Q: The target is a halobacterial output domain-containing protein from Haloarcula, possibly just one domain of it: MTRHVQPTESVSEAVVKAVSTTEDCRPTALPPLYNAVNPEALDKIFTVTNNETPTRSGQITFQYSDSVVRIRTNGSPTVQASKRSEGSE

The starting binder is a nanobody: EVQLVESGGGLVQPGGSLTLSCAASGFTISNYYMAWYRQAPGKKRELVAGINSDGYTYYMDSVKGRFTISRDNAKNSVYLQMNSLRAEDTAVYYCAAFADNYGGPSYWGQGTLVTVSS

Where do they meet?

A: The site centres on the target's stretch from Arg26 to Asn35, with the helical residues Ser12, Glu13, Val16, Pro39 and Glu40 nearby. All three CDR loops of the nanobody and some framework residues reach it. Numbering is sequential along each chain and follows no antibody scheme. All structures and effects here are computed predictions, judged at the interface, rather than measurements. Each mutant is built on and compared with the baseline, the best design so far.

Q: What does Y58W+G103M do?

A: It is expected to help, and becomes the baseline. In CDR2, Tyr58 has no consistent partner, whereas the larger Trp58 rests against the target's Pro31. In CDR3, Met103 only grazes target Tyr34 and Pro39, as glycine does. The new contact with proline may explain the gain, but the two substitutions are not separated.

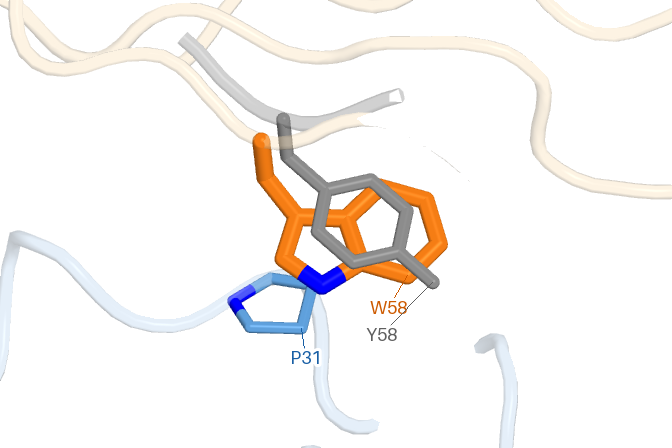
Y58W beside target Pro31, with the old side chain gray, the new one orange and the target blue. These views use one predicted model apiece and draw its polar contacts as dashes; the text counts only contacts that most of the models share.

Q: How about P105F?

A: Predicted binding is sharply reduced. Pro105 in CDR3 lies against the target's Tyr34, and with phenylalanine the nanobody cannot be placed reliably. Proline's compact shape or its restraint on the backbone may matter here.

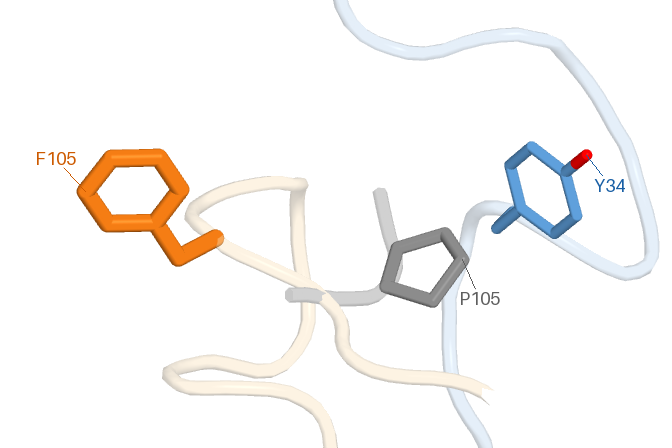
P105F laid onto the baseline's pose, beside target Tyr34.

Q: And N52M, in CDR2?

A: It is predicted to be strongly deleterious. Asn52 hydrogen-bonds to the backbone of the target's Thr28, and the mutant yields no trustworthy complex. Methionine cannot offer the same bond, and its longer side chain may crowd this spot.

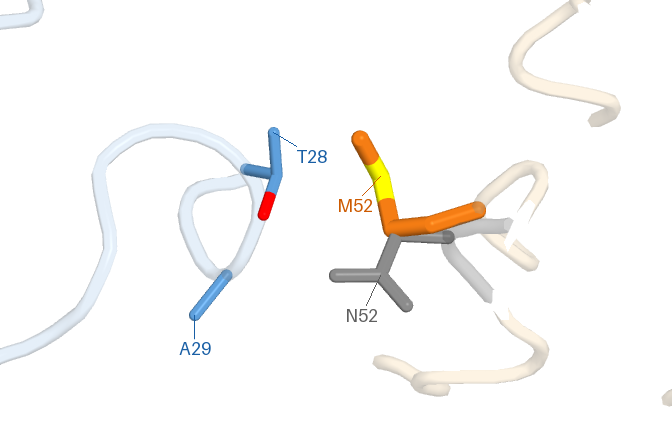
N52M near target Thr28 and Ala29.

Q: What happens with G104A?

A: Predicted binding is improved, so Ala104 joins the baseline. Gly104 in CDR3 only brushes the target's Tyr34 and Pro39, while alanine settles against Tyr34. Its methyl group probably fills a small gap, and may also steady the loop.

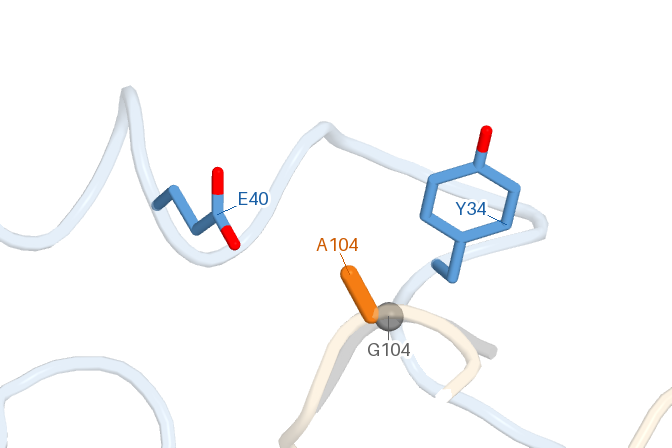
G104A with target Tyr34 and Glu40.

Q: What about Y56E+W58T+N101T?

A: The combination is expected to hurt, and is dropped. In CDR2, Tyr56 and Trp58 lean on the target's Ala29 and Pro31 respectively, but their replacements hardly reach the surface. In CDR3, Asn101 hydrogen-bonds to the backbone of target Pro27 and Leu30, and its own backbone bonds to that of Leu33. Thr101 loses the Leu30 bond but nestles against Val16, Leu30 and Pro32. The framework's Tyr37 and Trp108 also gain contact with target Tyr34, apparently too little to offset the losses.

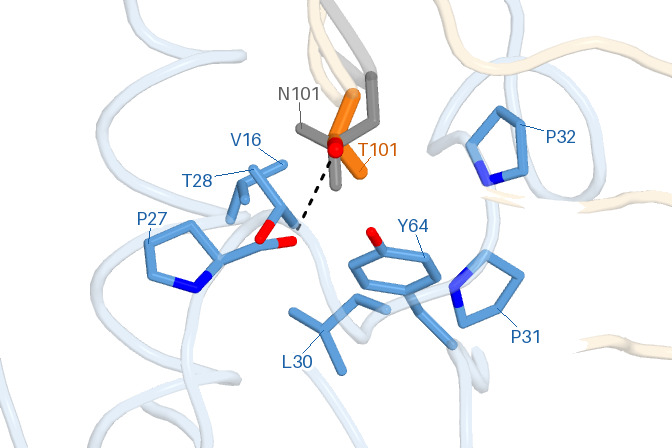
N101T among target residues including Val16, Pro27, Leu30 and Pro32.

Q: What does N101F do?

A: It is expected to hurt badly. No dependable binding arrangement emerges. Phenylalanine cannot make the side-chain hydrogen bonds that Asn101 offers the target's Pro27 and Leu30, and in this baseline its ring seems unable to compensate.

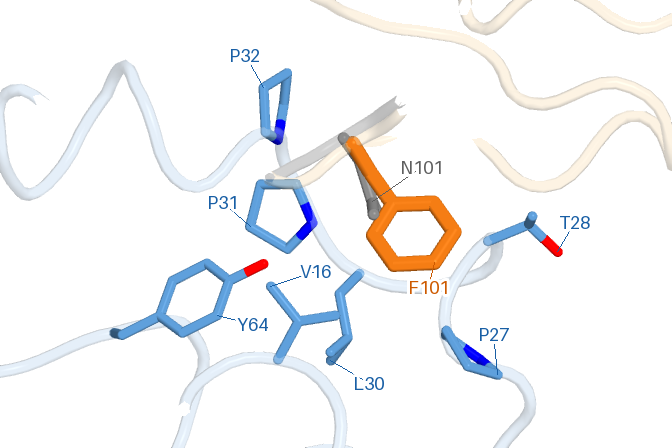
N101F near target Pro27, Thr28, Leu30, Pro31 and Pro32.

Q: And a small polar residue there, N101S?

A: Predicted binding is greatly reduced. Ser101 retains the main-chain bond to the target's Leu33 but loses those to Pro27 and Leu30. Serine is probably too short to span them as asparagine does, and offers little packing in exchange.

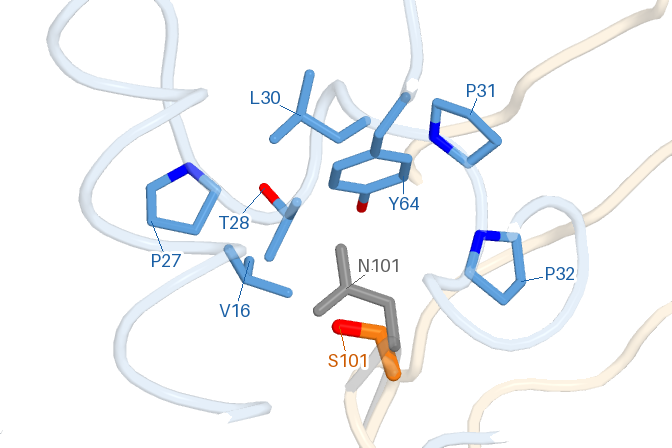
N101S near target Val16, Pro27 and Leu30.

Q: What about Y33H+Y56L+N101S?

A: This mutant is predicted to be highly deleterious, and its placement is uncertain. It replaces CDR1's Tyr33, which sits on target Pro32, and Tyr56, which sits on Ala29. Since N101S is very damaging alone, little can be concluded about the other two substitutions.

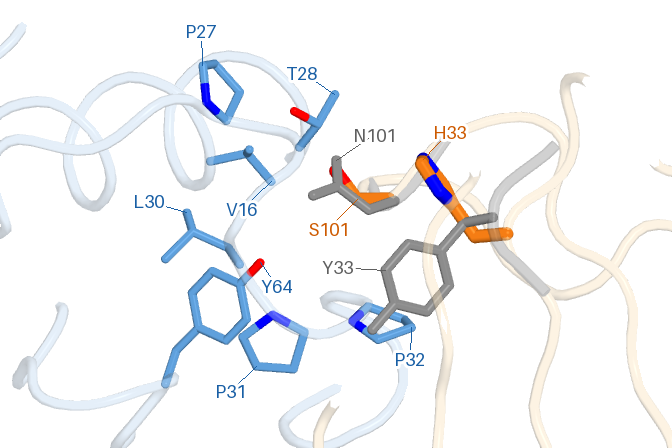
N101S and Y33H, with target Pro27, Leu30, Pro31 and Pro32.

Q: How does N52G+W58Y+N101F fare?

A: It is predicted to be beneficial, and all three substitutions enter the baseline. Phe101 trades asparagine's hydrogen bonds for packing against the target's Pro27, Thr28, Pro31 and Pro32. Gly52 gives up contact with Thr28, which the binder's Asp54 now touches and hydrogen-bonds to. Tyr58 covers target Leu30 and Pro31, and framework Leu47 also reaches Pro31. Meanwhile, the binder's Phe98 leaves target Tyr34, and its Tyr102 leaves Ser12.

An aromatic ring suits a proline-rich surface, yet N101F alone is very damaging, so its effect depends on its companions. Smaller residues at 52 and 58 may let the interface shift to accommodate it.

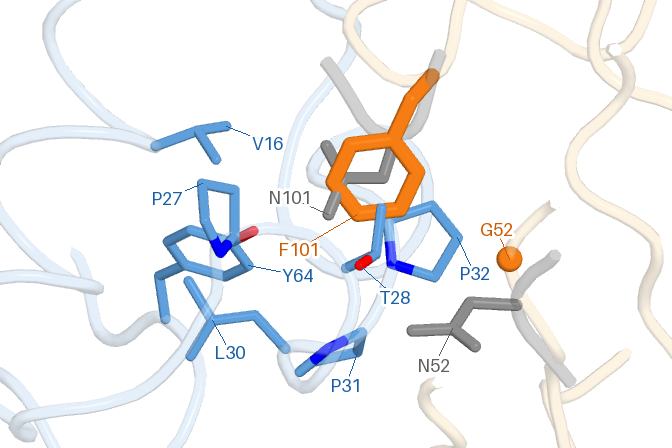
N101F and N52G, with target Pro27, Thr28, Pro31 and Pro32.

Q: What does M103F do?

A: It reduces predicted binding, so methionine stays. In this baseline, Met103 fits against the target's Pro39 and Glu40. Phe103 merely skims these and neighbours such as Ser12 and Asp43, suggesting that a flexible chain follows this surface better than a rigid ring.

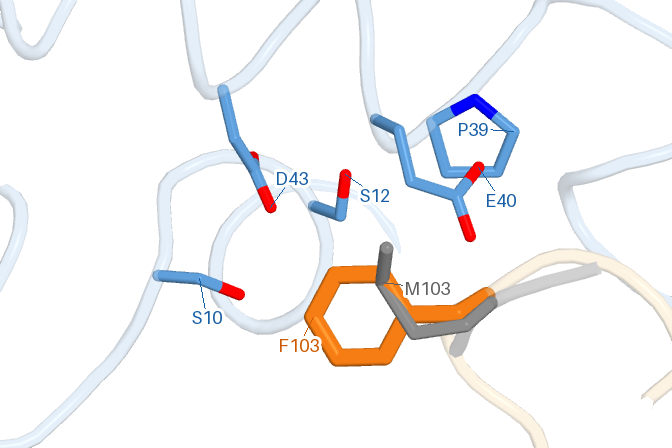
M103F with target Ser10, Ser12, Pro39, Glu40 and Asp43.

Q: And Y58H+F101N?

A: The pair is expected to hurt. Asn101 recovers its earlier hydrogen bonds, and His58 keeps contact with target Leu30 and Pro31 while bonding to the backbone of Ala29. The binder's Phe98 and Tyr102 regain their lost contacts too. However, Phe101's packing disappears, as do the links from binder Leu47 to Pro31 and Tyr56 to Arg26, and Asp54's packing against Thr28. The added hydrogen bonds apparently do not repay those losses.

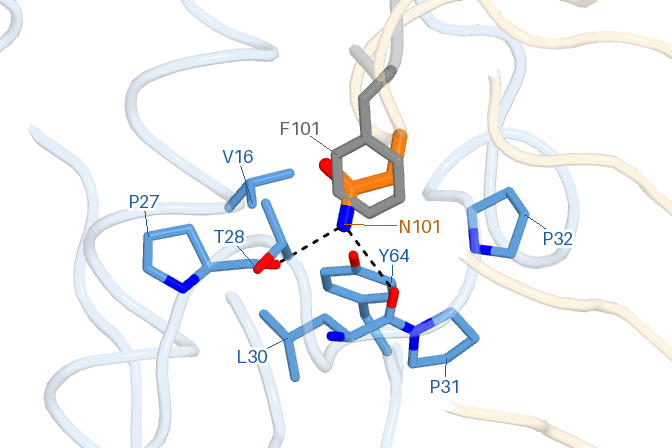
F101N among target Pro27, Thr28, Leu30, Pro31 and Pro32.

Q: What about Y102H, in CDR3?

A: It is predicted to be about neutral, and Tyr102 stays. Both rings lie against the target's Glu13 and Val16. Histidine adds contact with Ser12, but the binder's Asp100 ends up near the likewise negative Glu13, which may cancel any gain.

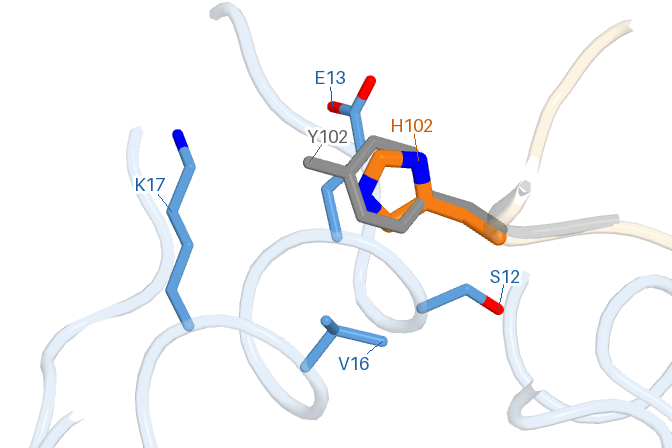
Y102H beside target Ser12, Glu13, Val16 and Lys17.

Q: What comes of Y33V+Y58F+A104Y?

A: Predicted binding is much reduced, with no reliable model of the complex. Valine removes the ring resting on target Pro32, phenylalanine removes the hydroxyl from the ring on Leu30 and Pro31, and tyrosine adds bulk where alanine meets Tyr34. Any of these could contribute.

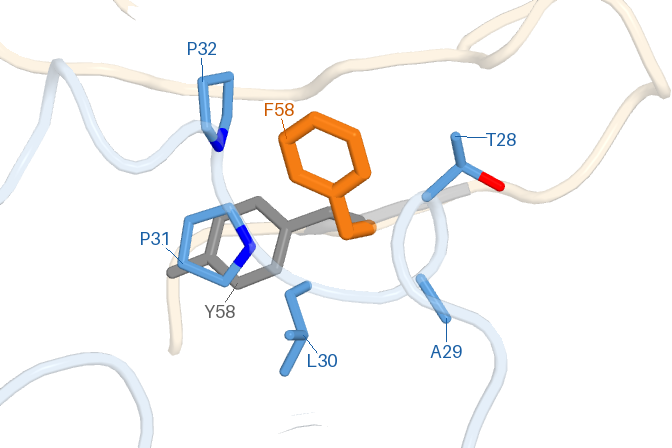
Y58F laid onto the baseline's pose, beside target residues Thr28 to Pro32.

Q: How about Y56T?

A: Predicted binding is essentially unchanged, and the baseline stands. Tyr56 hydrogen-bonds to the target's Arg26 and presses against it and Thr28. Thr56 bonds to both and touches Thr28 and Ala29, while the binder's Asp54 exchanges its Thr28 packing for a salt bridge to Arg26. A small hydroxyl-bearing residue seems sufficient here.

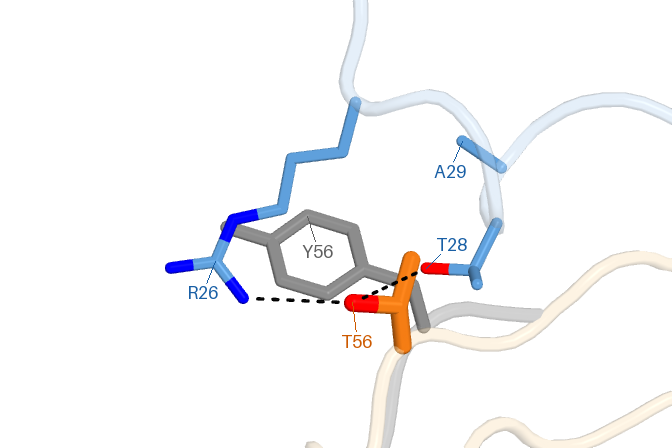
Y56T with target Arg26, Thr28 and Ala29.

Q: And Y58R?

A: It is expected to hurt considerably. Arg58 still lies against the target's Leu30 and Pro31. The binder's Asp54 gains a salt bridge to Arg26, but Tyr56 loses its bond to that arginine, and both stop packing against Thr28. A charge may suit the nonpolar patch poorly, though the contacts do not fully explain so large a drop.

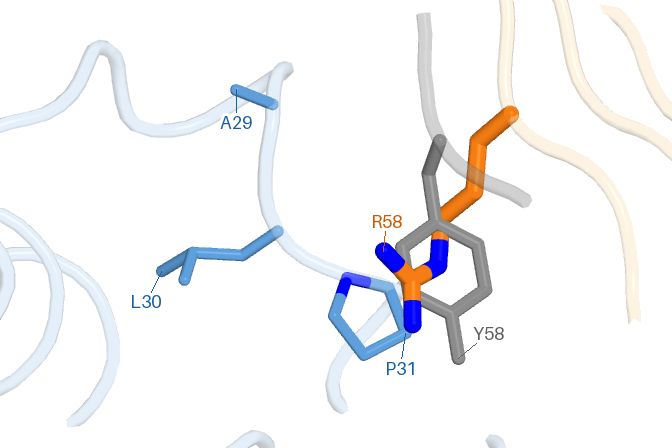
Y58R beside target Ala29, Leu30 and Pro31.

Q: What does Y56A+F98L do?

A: It is predicted to be severely deleterious, leaving no credible bound position. Alanine cannot reproduce Tyr56's hydrogen bond to target Arg26, and leucine removes the CDR3 ring that meets Pro32. Threonine shows that position 56 can do without a ring, but alanine also lacks a hydroxyl, so the blame cannot go to F98L alone.

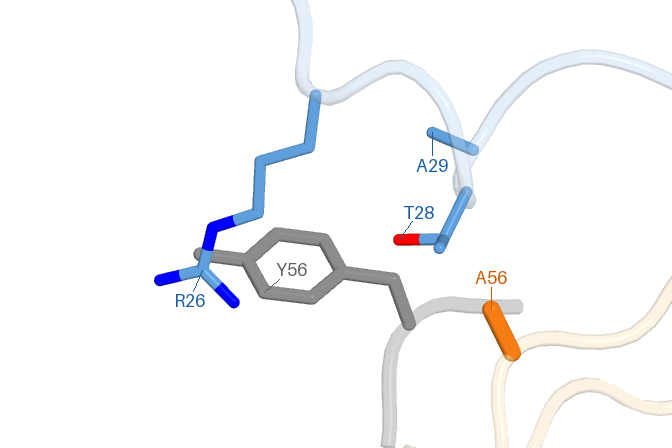
Y56A near target Arg26, Thr28 and Ala29.

Q: What about D54Q, in CDR2?

A: It is expected to make little difference, and is not kept. Gln54 loses aspartate's hydrogen bond and packing with the target's Thr28, and the binder's Tyr56 also loses touch with that residue. These contacts appear dispensable.

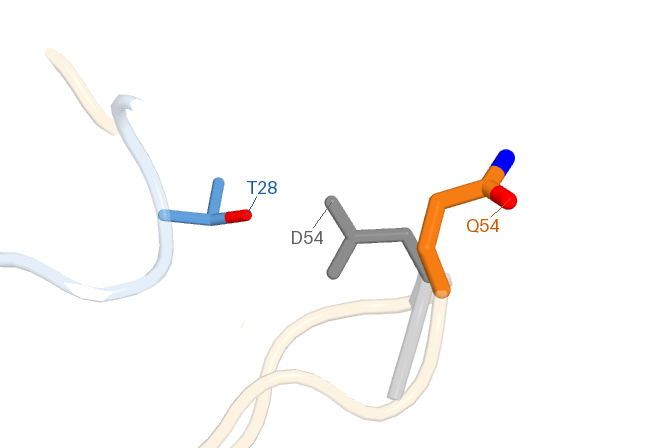
D54Q beside target Thr28.

Q: And Y33L+Y58F+A104D?

A: Predicted binding is steeply reduced, and no convincing complex is found. The mutant removes Tyr33's ring from target Pro32, alters the ring on Leu30 and Pro31, and puts a charge where Ala104 meets Tyr34. Lost packing or a buried charge could be responsible, but no substitution is isolated.

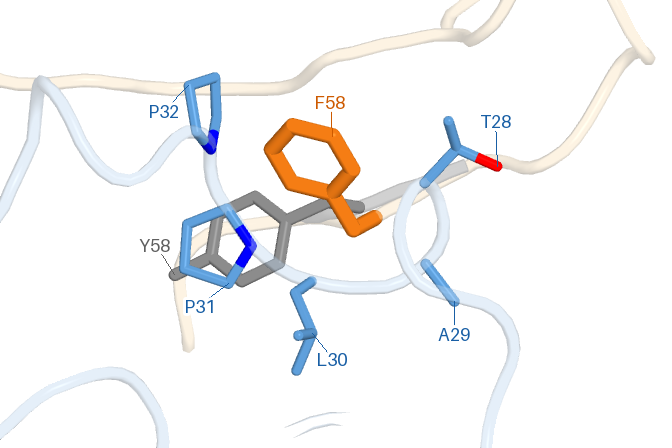
Y58F overlaid on the baseline's pose, near target Leu30, Pro31 and Pro32.

Q: Which design comes out best overall?

A: The one carrying N52G+N101F+G103M+G104A relative to the start, with position 58 back at tyrosine: EVQLVESGGGLVQPGGSLTLSCAASGFTISNYYMAWYRQAPGKKRELVAGIGSDGYTYYMDSVKGRFTISRDNAKNSVYLQMNSLRAEDTAVYYCAAFADFYMAPSYWGQGTLVTVSS

Its predicted binding is greatly improved over the starting nanobody, although confidence in the modelled interface is only moderate.

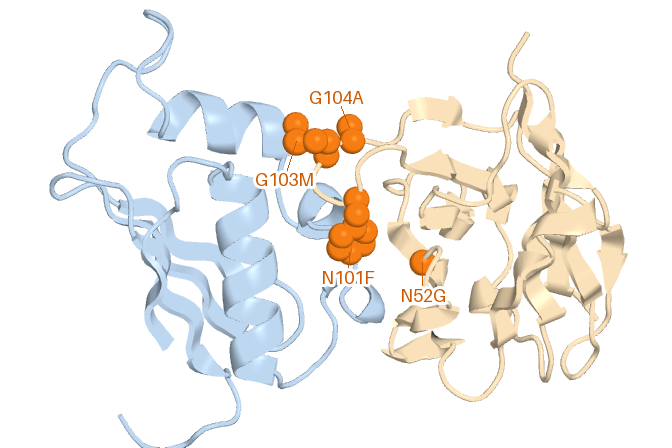
The final complex, with the target pale blue, the binder pale orange and side chains that differ from the start as orange spheres.

Q: What does this target want from a binder?

A: The predictions favor aromatic rings over the target's proline-rich stretch: binder Tyr33 and Phe98 on Pro32, Tyr58 on Leu30 and Pro31, and Phe101 across Pro27, Thr28, Pro31 and Pro32. Phe101 is favored in the company of Gly52 and Tyr58, whereas with Asn52 and Trp58 the hydrogen-bonding Asn101 does better. Compact Ala104 and Pro105 suit the target's Tyr34, and flexible Met103 suits Pro39 and Glu40, with framework Leu47 and Trp108 adding packing. There is more freedom at binder positions 54, 56 and 102, which accept glutamine, threonine and histidine respectively.

The predictions disfavor phenylalanine at 103 or 105 and arginine at 58, as well as methionine at 52 and serine at 101 in the earlier baselines. Combinations that remove the aromatic ring at 33 or 98 also fare poorly. Neighbouring positions are best judged together, since a substitution that is expected to hurt alone can belong to a combination that is expected to help.